The target is an Arm DNA-binding domain-containing protein from Allomuricauda, possibly one domain of it: MQKNNRLTINLFTRKHRVQSENRIVYCRITIDGERTDFSINREIKANLWDINRKRGKGFSNYVVSLNKYLGLIYTGLYEAHNPYLLPNAIFCVSHFGAP

The starting binder is a nanobody, numbered sequentially along its chain: EVQLVESGGGLVQPGGSLRLSCVGSGRNSVPFYMGWYRQAPGQEPEFLARINLLLKAEYADSVKGRFTISRDLAKSTVYLQMDYLKPEDTAVYYCNARDLETGKEAWGQGTQVTVSS

Computed backbone of the complex, before any changes:
Amino acid sequence: MQKNNRLTINLFTRKHRVQSENRIVYCRITIDGERTDFSINREIKANLWDINRKRGKGFSNYVVSLNKYLGLIYTGLYEAHNPYLLPNAIFCVSHFGAP
Amino acid sequence: EVQLVESGGGLVQPGGSLRLSCVGSGRNSVPFYMGWYRQAPGQEPEFLARINLLLKAEYADSVKGRFTISRDLAKSTVYLQMDYLKPEDTAVYYCNARDLETGKEAWGQGTQVTVSS
Repeated sequence: MQKNNRLTINLFTRKHRVQSENRIVYCRITIDGERTDFSINREIKANLWDINRKRGKGFSNYVVSLNKYLGLIYTGLYEAHNPYLLPNAIFCVSHFGAP
Repeated sequence: EVQLVESGGGLVQPGGSLRLSCVGSGRNSVPFYMGWYRQAPGQEPEFLARINLLLKAEYADSVKGRFTISRDLAKSTVYLQMDYLKPEDTAVYYCNARDLETGKEAWGQGTQVTVSS
């Protein structure tokens, strides 16, 4: 049985340094109590960010694209975290140049 | 697409150390993997190390225990610490990243590492 190998992922926003209406989307990864934050390098207006659902609101092309990208991050991180899936189940990382 | 810029290569004596850096920049994308390869003249490219967004690293057997990959997610930078260098480590070292959305690979232009005996 593995000890304390829990992954928690949280998506949130931080204020843009120049504009108060634009926010930058961040991802927080927590594994065994160790927390790491990194920018998704995407912006969204504050009134379009759903804090509870942790995604953009609405159906504009931009928001749909953002929410799709957030989904890829979630899926990729969870699949990479689960070493007990088939080794090839981590296909977003399985092309890693290893000969 | 991410653009990669390597630095830190050079000439070093056997037994010495070097630290390579690779800074990613470009459009709004976060590479899931970043890693390092090398190629000596007349040889096939060789995988060395890679590191994912969870900071989990994988190493080629040829460099385990001597090379260490690390990643600063906030700076979009990957590092390769190379210790106990040998003449056979002489090669051009390439940074690599794989885009999560498209699966496309990006490559740096390479940095020369020379270990003179």

The site spans the target's helical residues from Tyr69 to His81, strand residues including Phe38 and Arg42, and nearby loops. The nanobody initially meets it with all three binding loops (CDR1, CDR2 and CDR3) and its framework residue Leu73. All structures and changes in binding are computed predictions, with nothing measured. Each mutant carries one binder substitution and is compared with the template, the best design so far.

Problem: What does S29I in CDR1 do?

Solution: It is predicted to be tolerated, without gain, and the template stays. Ser29 only grazes the target's Asn41 and Tyr69, whereas isoleucine packs against Asn41. The binder's Gly26 and Arg27 also gain backbone hydrogen bonds in this region, to no net benefit.

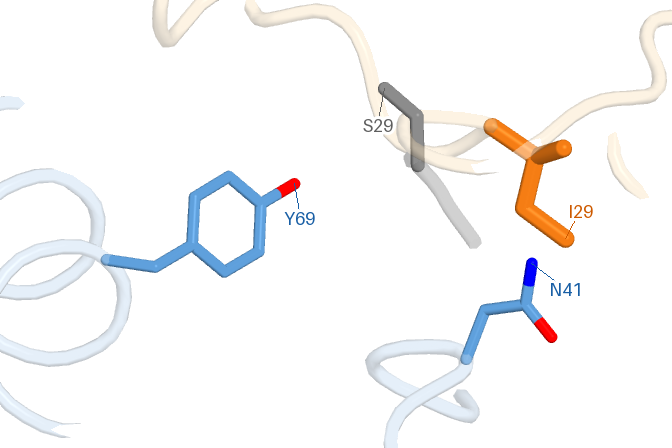
S29I near target Asn41 and Tyr69, with the old side chain gray, the new one orange and target residues blue. Dashes in these pictures mark polar contacts in a single prediction; only those that persist from model to model count as bonds in the text.

Problem: How does G26S, earlier in CDR1, fare?

Solution: The modelled interface improves greatly, and this mutant becomes the template. Gly26 has no steady target contact, and serine only brushes the target's Asn41, too little to explain the gain. The binder shifts, so perhaps replacing flexible glycine favors a better-fitting loop shape.

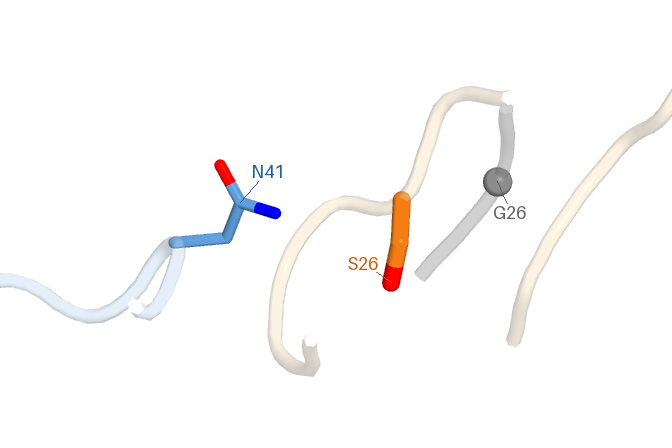
G26S beside target Asn41.

Problem: What happens with S29L?

Solution: Predicted binding is much weaker. In this template, Ser29 makes a backbone hydrogen bond to the target's Asn41 and packs against its Tyr69; with leucine, no reliable pose emerges. Isoleucine was tolerated before G26S, so either side-chain shape or the repositioned loop may account for the difference.

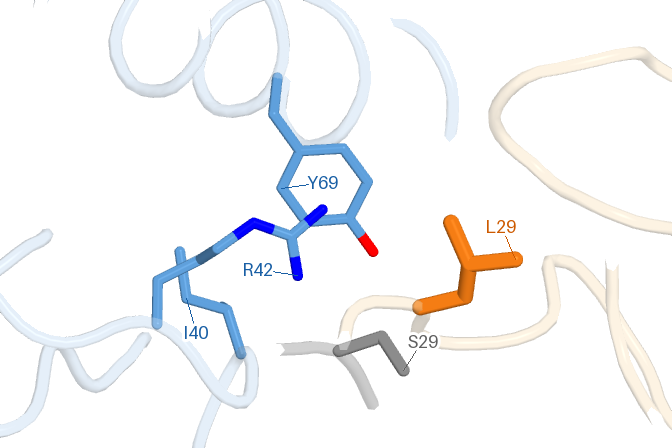
S29L with target Ile40, Arg42 and Tyr69.

Problem: What is the effect of L53Y in CDR2?

Solution: It is predicted to be severely damaging. Leu53 rests against the target's Phe38 and Leu77, bridging strand and helix, while the mutant cannot be placed with confidence. Tyrosine is probably too large or too polar for this hydrophobic spot.

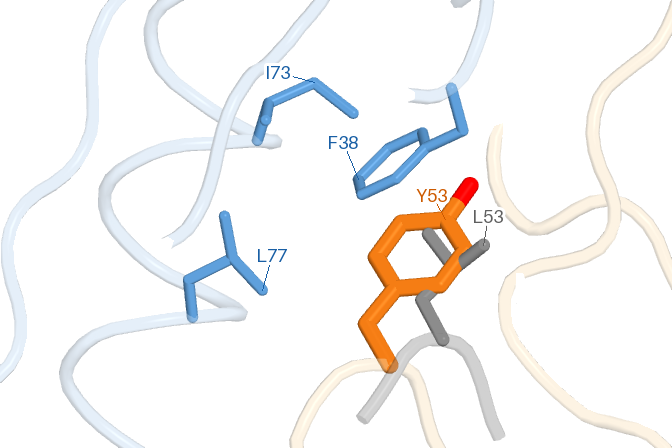
L53Y among target Phe38, Ile73 and Leu77.

Problem: How does L100Y in CDR3 compare?

Solution: The modelled interaction gets weaker. Leu100 packs on the target's Leu72 and Ile73; tyrosine keeps Ile73 but trades Leu72 for Tyr69 and Phe91. The binder's Tyr33 gains target Val93, while its Glu101 loses Leu72. The ring seems to fit this helix less well than leucine.

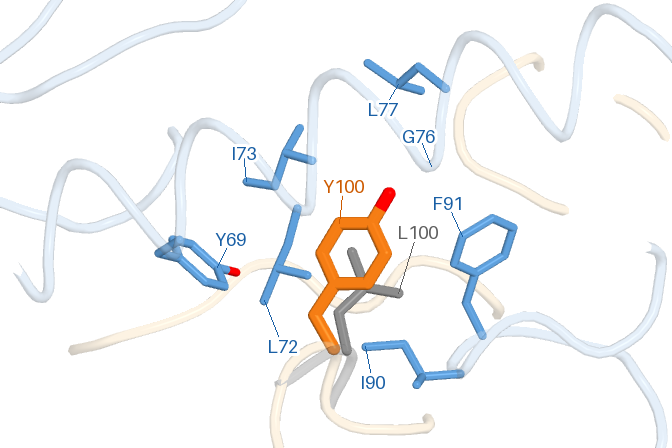
L100Y with target Tyr69, Leu72, Ile73 and Phe91.

Problem: What follows from Y33S in CDR1?

Solution: This mutant is predicted to bind worse. Tyr33 packs against the target's Phe91, a contact the short serine loses. The pose moves and the binder's Phe32 leaves target Gly76 and Leu77, suggesting that Tyr33 helps position its neighbor.

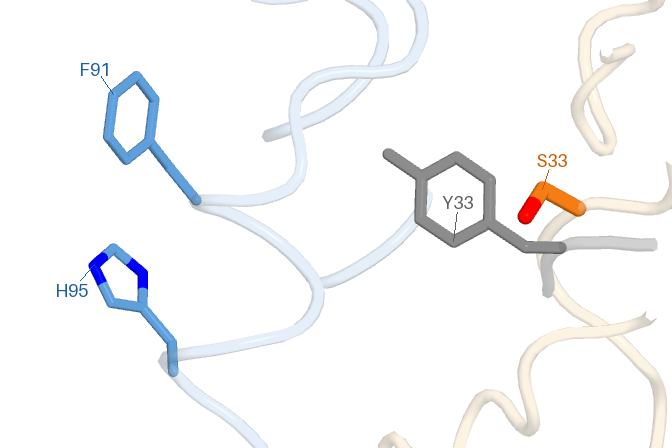
Y33S near target Phe91 and His95.

Problem: What does N28W do in CDR1?

Solution: The modelled interface deteriorates sharply. Asn28 forms a backbone hydrogen bond with the target's Arg42, and tryptophan leaves no dependable pose. The large ring may disturb the loop shape that this bond requires.

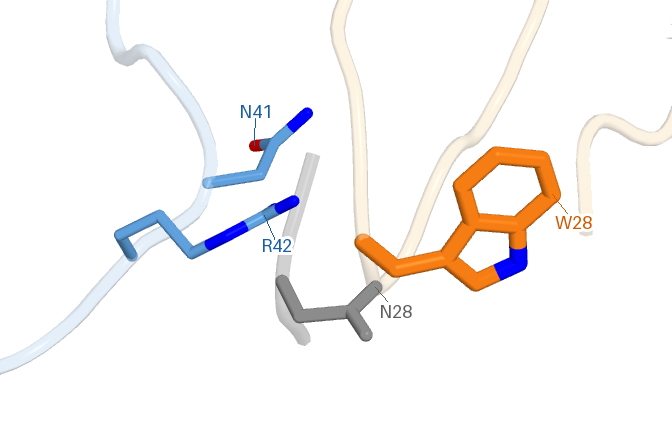
N28W beside target Asn41 and Arg42.

Problem: And N28I, at the same position?

Solution: Predicted binding is far weaker. Again, a pose with Asn28 bonded to target Arg42 gives way to an uncertain one. Isoleucine is much smaller than tryptophan, so asparagine's polarity or backbone preferences probably matter beyond size alone.

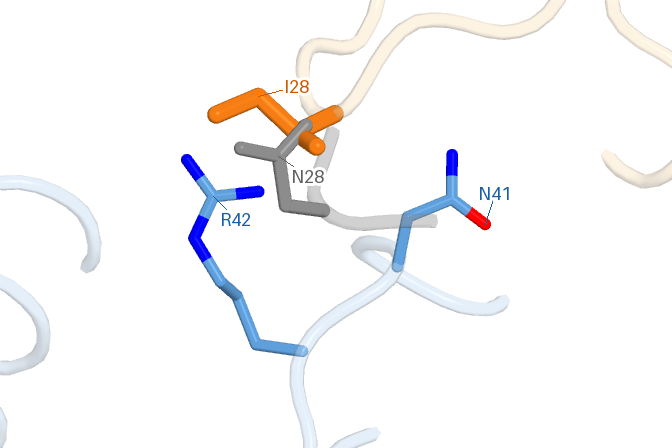
N28I beside target Asn41 and Arg42.

Problem: How does L100W fare?

Solution: It is predicted to be damaging. Tryptophan keeps leucine's contacts with target Leu72 and Ile73 and adds Gly76, but the binder moves. Its Phe32 loses target Gly76 and Leu77, and its Lys56 loses a hydrogen bond to target Ala80. As with tyrosine, extra bulk seems to cost contacts elsewhere.

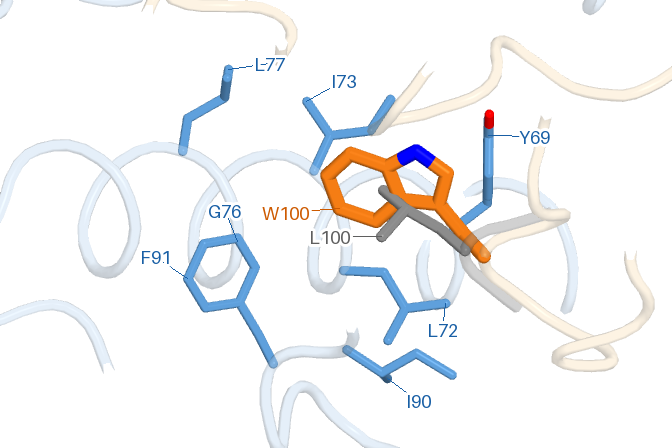
L100W with target Leu72, Ile73, Gly76 and Leu77.

Problem: What happens with F32N in CDR1?

Solution: The modelled interaction gets much weaker. Phe32 covers the target's Gly76, Leu77, Ala80 and Phe91, whereas asparagine yields no trustworthy pose. Glycine and alanine leave a low, nonpolar patch on the helix, which a small amide probably cannot cover.

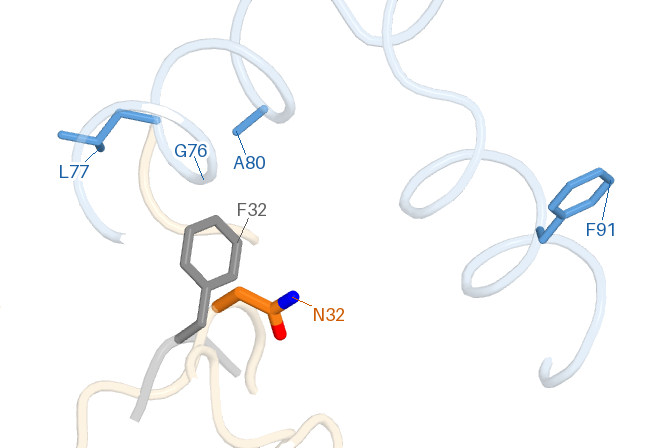
F32N with target Gly76, Leu77, Ala80 and Phe91.

Problem: What about F32Y, which adds a hydroxyl to the ring?

Solution: The mutant is predicted to bind far worse. Of phenylalanine's target partners, tyrosine keeps only Gly76. New CDR2 contacts with target Leu7, Ala80 and His81 do not compensate. The patch appears to have no place for a polar tip.

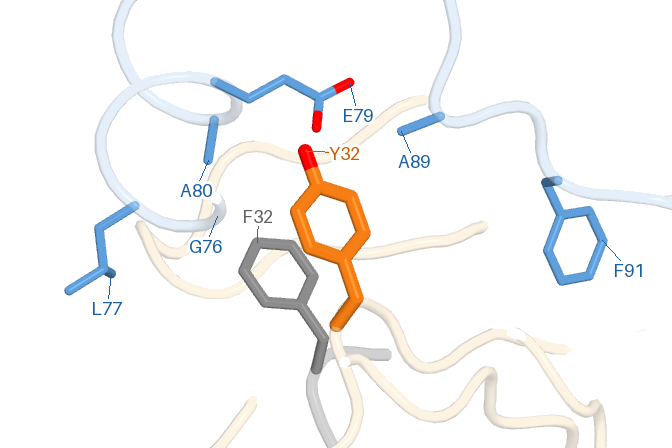
F32Y with target Gly76, Leu77, Ala80 and Phe91.

Problem: What is the effect of R50H in CDR2?

Solution: Predicted binding is about the same, so the template stands. Neither arginine nor histidine touches the target steadily. Although the pose shifts, arginine's charge seems dispensable.

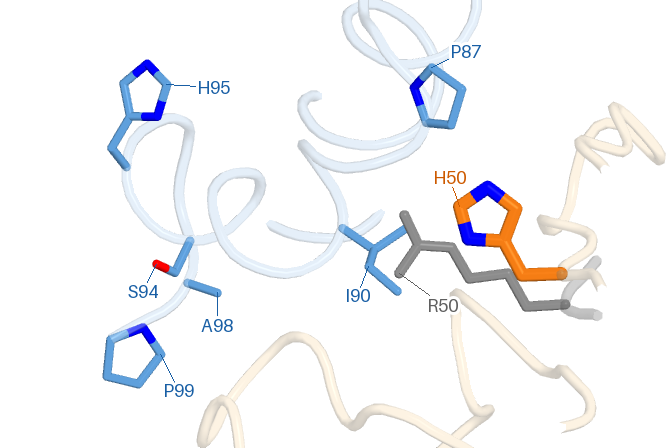
R50H with target Ile90, Ser94 and His95.

Problem: How does Y33L compare?

Solution: The modelled interface deteriorates. Leucine keeps tyrosine's contact with target Phe91, and the shifted binder gains contacts with target Asn41 and Ile31, but its Phe32 loses target Leu77. Serine cost that contact too, so the aromatic ring may be what keeps Phe32 seated.

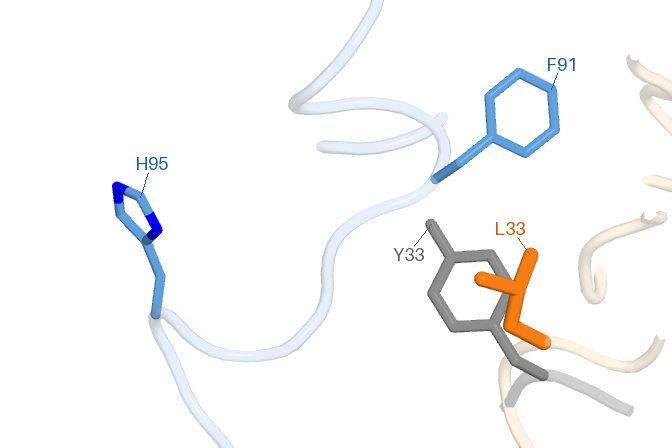
Y33L near target Phe91 and His95.

Problem: What does R50F do?

Solution: It is predicted to be tolerated but is not carried forward. Unlike arginine, phenylalanine packs against the target's Ile90 and Phe91. Meanwhile the binder's Leu100 loses target Ile73, which may cancel any benefit.

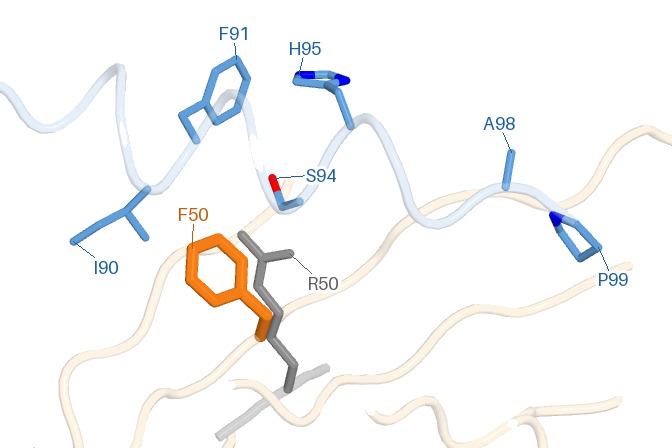
R50F with target Ile90, Phe91 and His95.

Problem: What follows from V30I in CDR1?

Solution: Predicted binding is weaker. Both residues pack on the target's Phe38 and Ile40 and make a backbone hydrogen bond to its Tyr69, and the binder's Leu100 even gains Tyr69. These contacts do not explain the decline, though the shifted pose hints that the extra carbon crowds a snug fit.

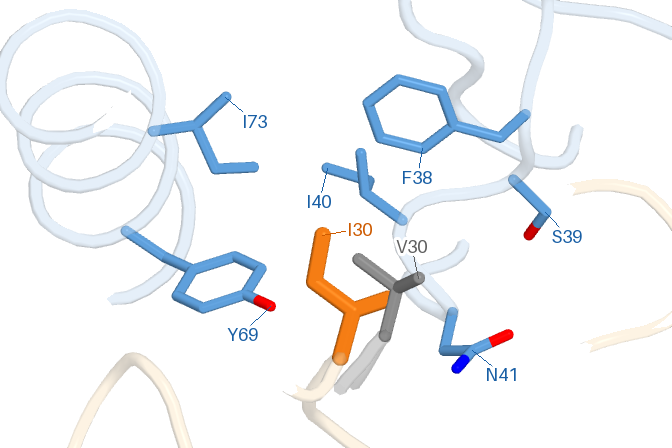
V30I among target Phe38, Ile40 and Tyr69.

Problem: How does K56M in CDR2 fare?

Solution: The modelled interaction gets stronger, making this the new template. Lys56 hydrogen-bonds to the backbone of the target's Ala80, whereas methionine only lightly touches that residue. An uncharged side chain may suit the edge of this hydrophobic patch well enough to outweigh the lost bond.

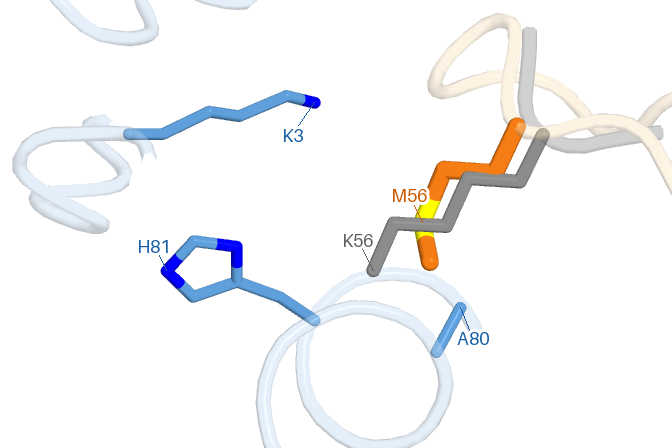
K56M near target Ala80 and His81.

Problem: What happens with N96S at the base of CDR3?

Solution: It is predicted to be advantageous and joins G26S/K56M in the template. Neither asparagine nor serine contacts the target steadily, so the cause is unclear; an indirect effect on the loop is possible.

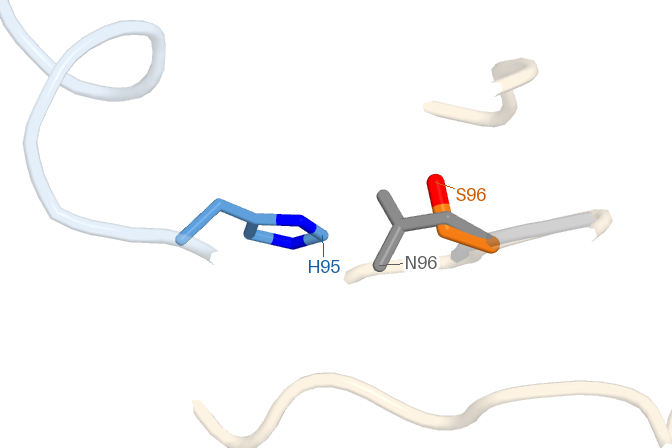
N96S with target His95, the old binder laid onto the new pose.

Problem: What is the effect of E105Q in CDR3?

Solution: The modelled interaction is essentially unchanged, and the template stays. Neither glutamate nor its neutral counterpart has a steady target contact. The binder's Tyr33 gains packing on target Phe96 and its Arg98 bonds to the backbone of target His95, without net gain.

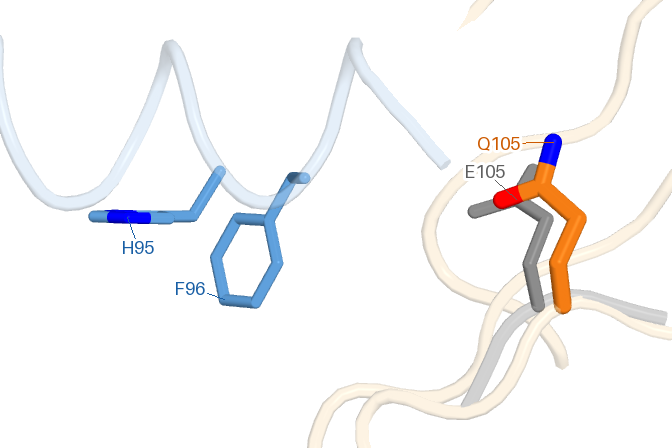
E105Q with target His95 and Phe96.

Problem: How does F32K compare?

Solution: Predicted binding is much weaker. Lysine trades packing on target Gly76, Leu77 and Ala80 for a salt bridge with Glu79. The binder shifts and gains some packing elsewhere, but its Ser29 and Asp99 lose hydrogen bonds to target Asn41 and Tyr69, respectively. As with asparagine and tyrosine, polarity seems a poor exchange for covering this patch.

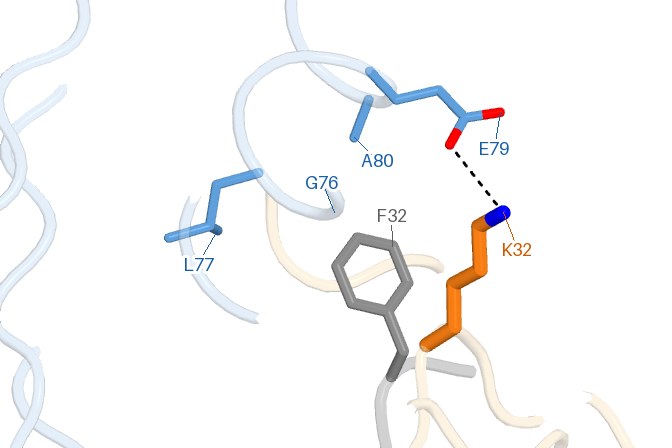
F32K with target Gly76, Leu77, Glu79 and Ala80.

The best design is G26S/K56M/N96S, which has a confidently modelled interface and is predicted to bind far better than the start: EVQLVESGGGLVQPGGSLRLSCVGSSRNSVPFYMGWYRQAPGQEPEFLARINLLLMAEYADSVKGRFTISRDLAKSTVYLQMDYLKPEDTAVYYCSARDLETGKEAWGQGTQVTVSS

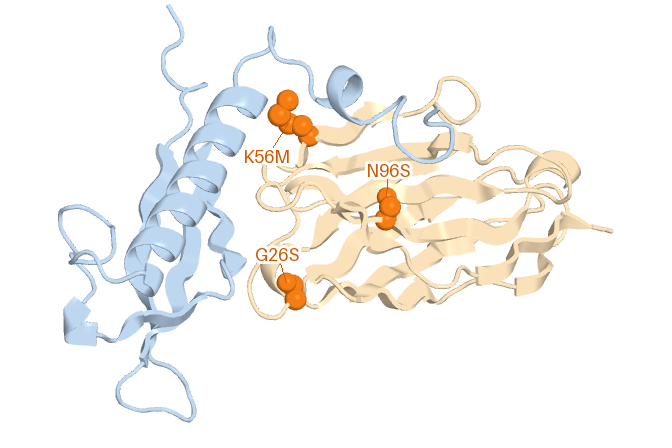
The whole final complex, with the target pale blue, the binder pale orange and the changed side chains as orange spheres.

The predictions favor closely fitted hydrophobic side chains at the center of this site: binder Phe32 over target Gly76, Leu77 and Ala80, Val30 against Phe38 and Ile40, and Leu53 between Phe38 and Leu77. Binder Leu54 and Leu73 extend that packing, though neither was varied. On the polar side, the binder's Asn28, Ser29 and Val30 make backbone hydrogen bonds to target Arg42, Asn41 and Tyr69, respectively. Binder Asp99 also bonds to Tyr69, and Glu101 forms a salt bridge with Arg42.

Around this core, the binder fares best in the models with serine at 26 and 96, tyrosine at 33, methionine at 56 and leucine at 100, while 50 and 105 accept the changes tried. The predictions argue against polar groups at 32, larger residues at 30, 53 and 100, hydrophobic replacements at 28, and leucine at 29 alongside Ser26. They give little reward for new contacts that come at the expense of the central packing.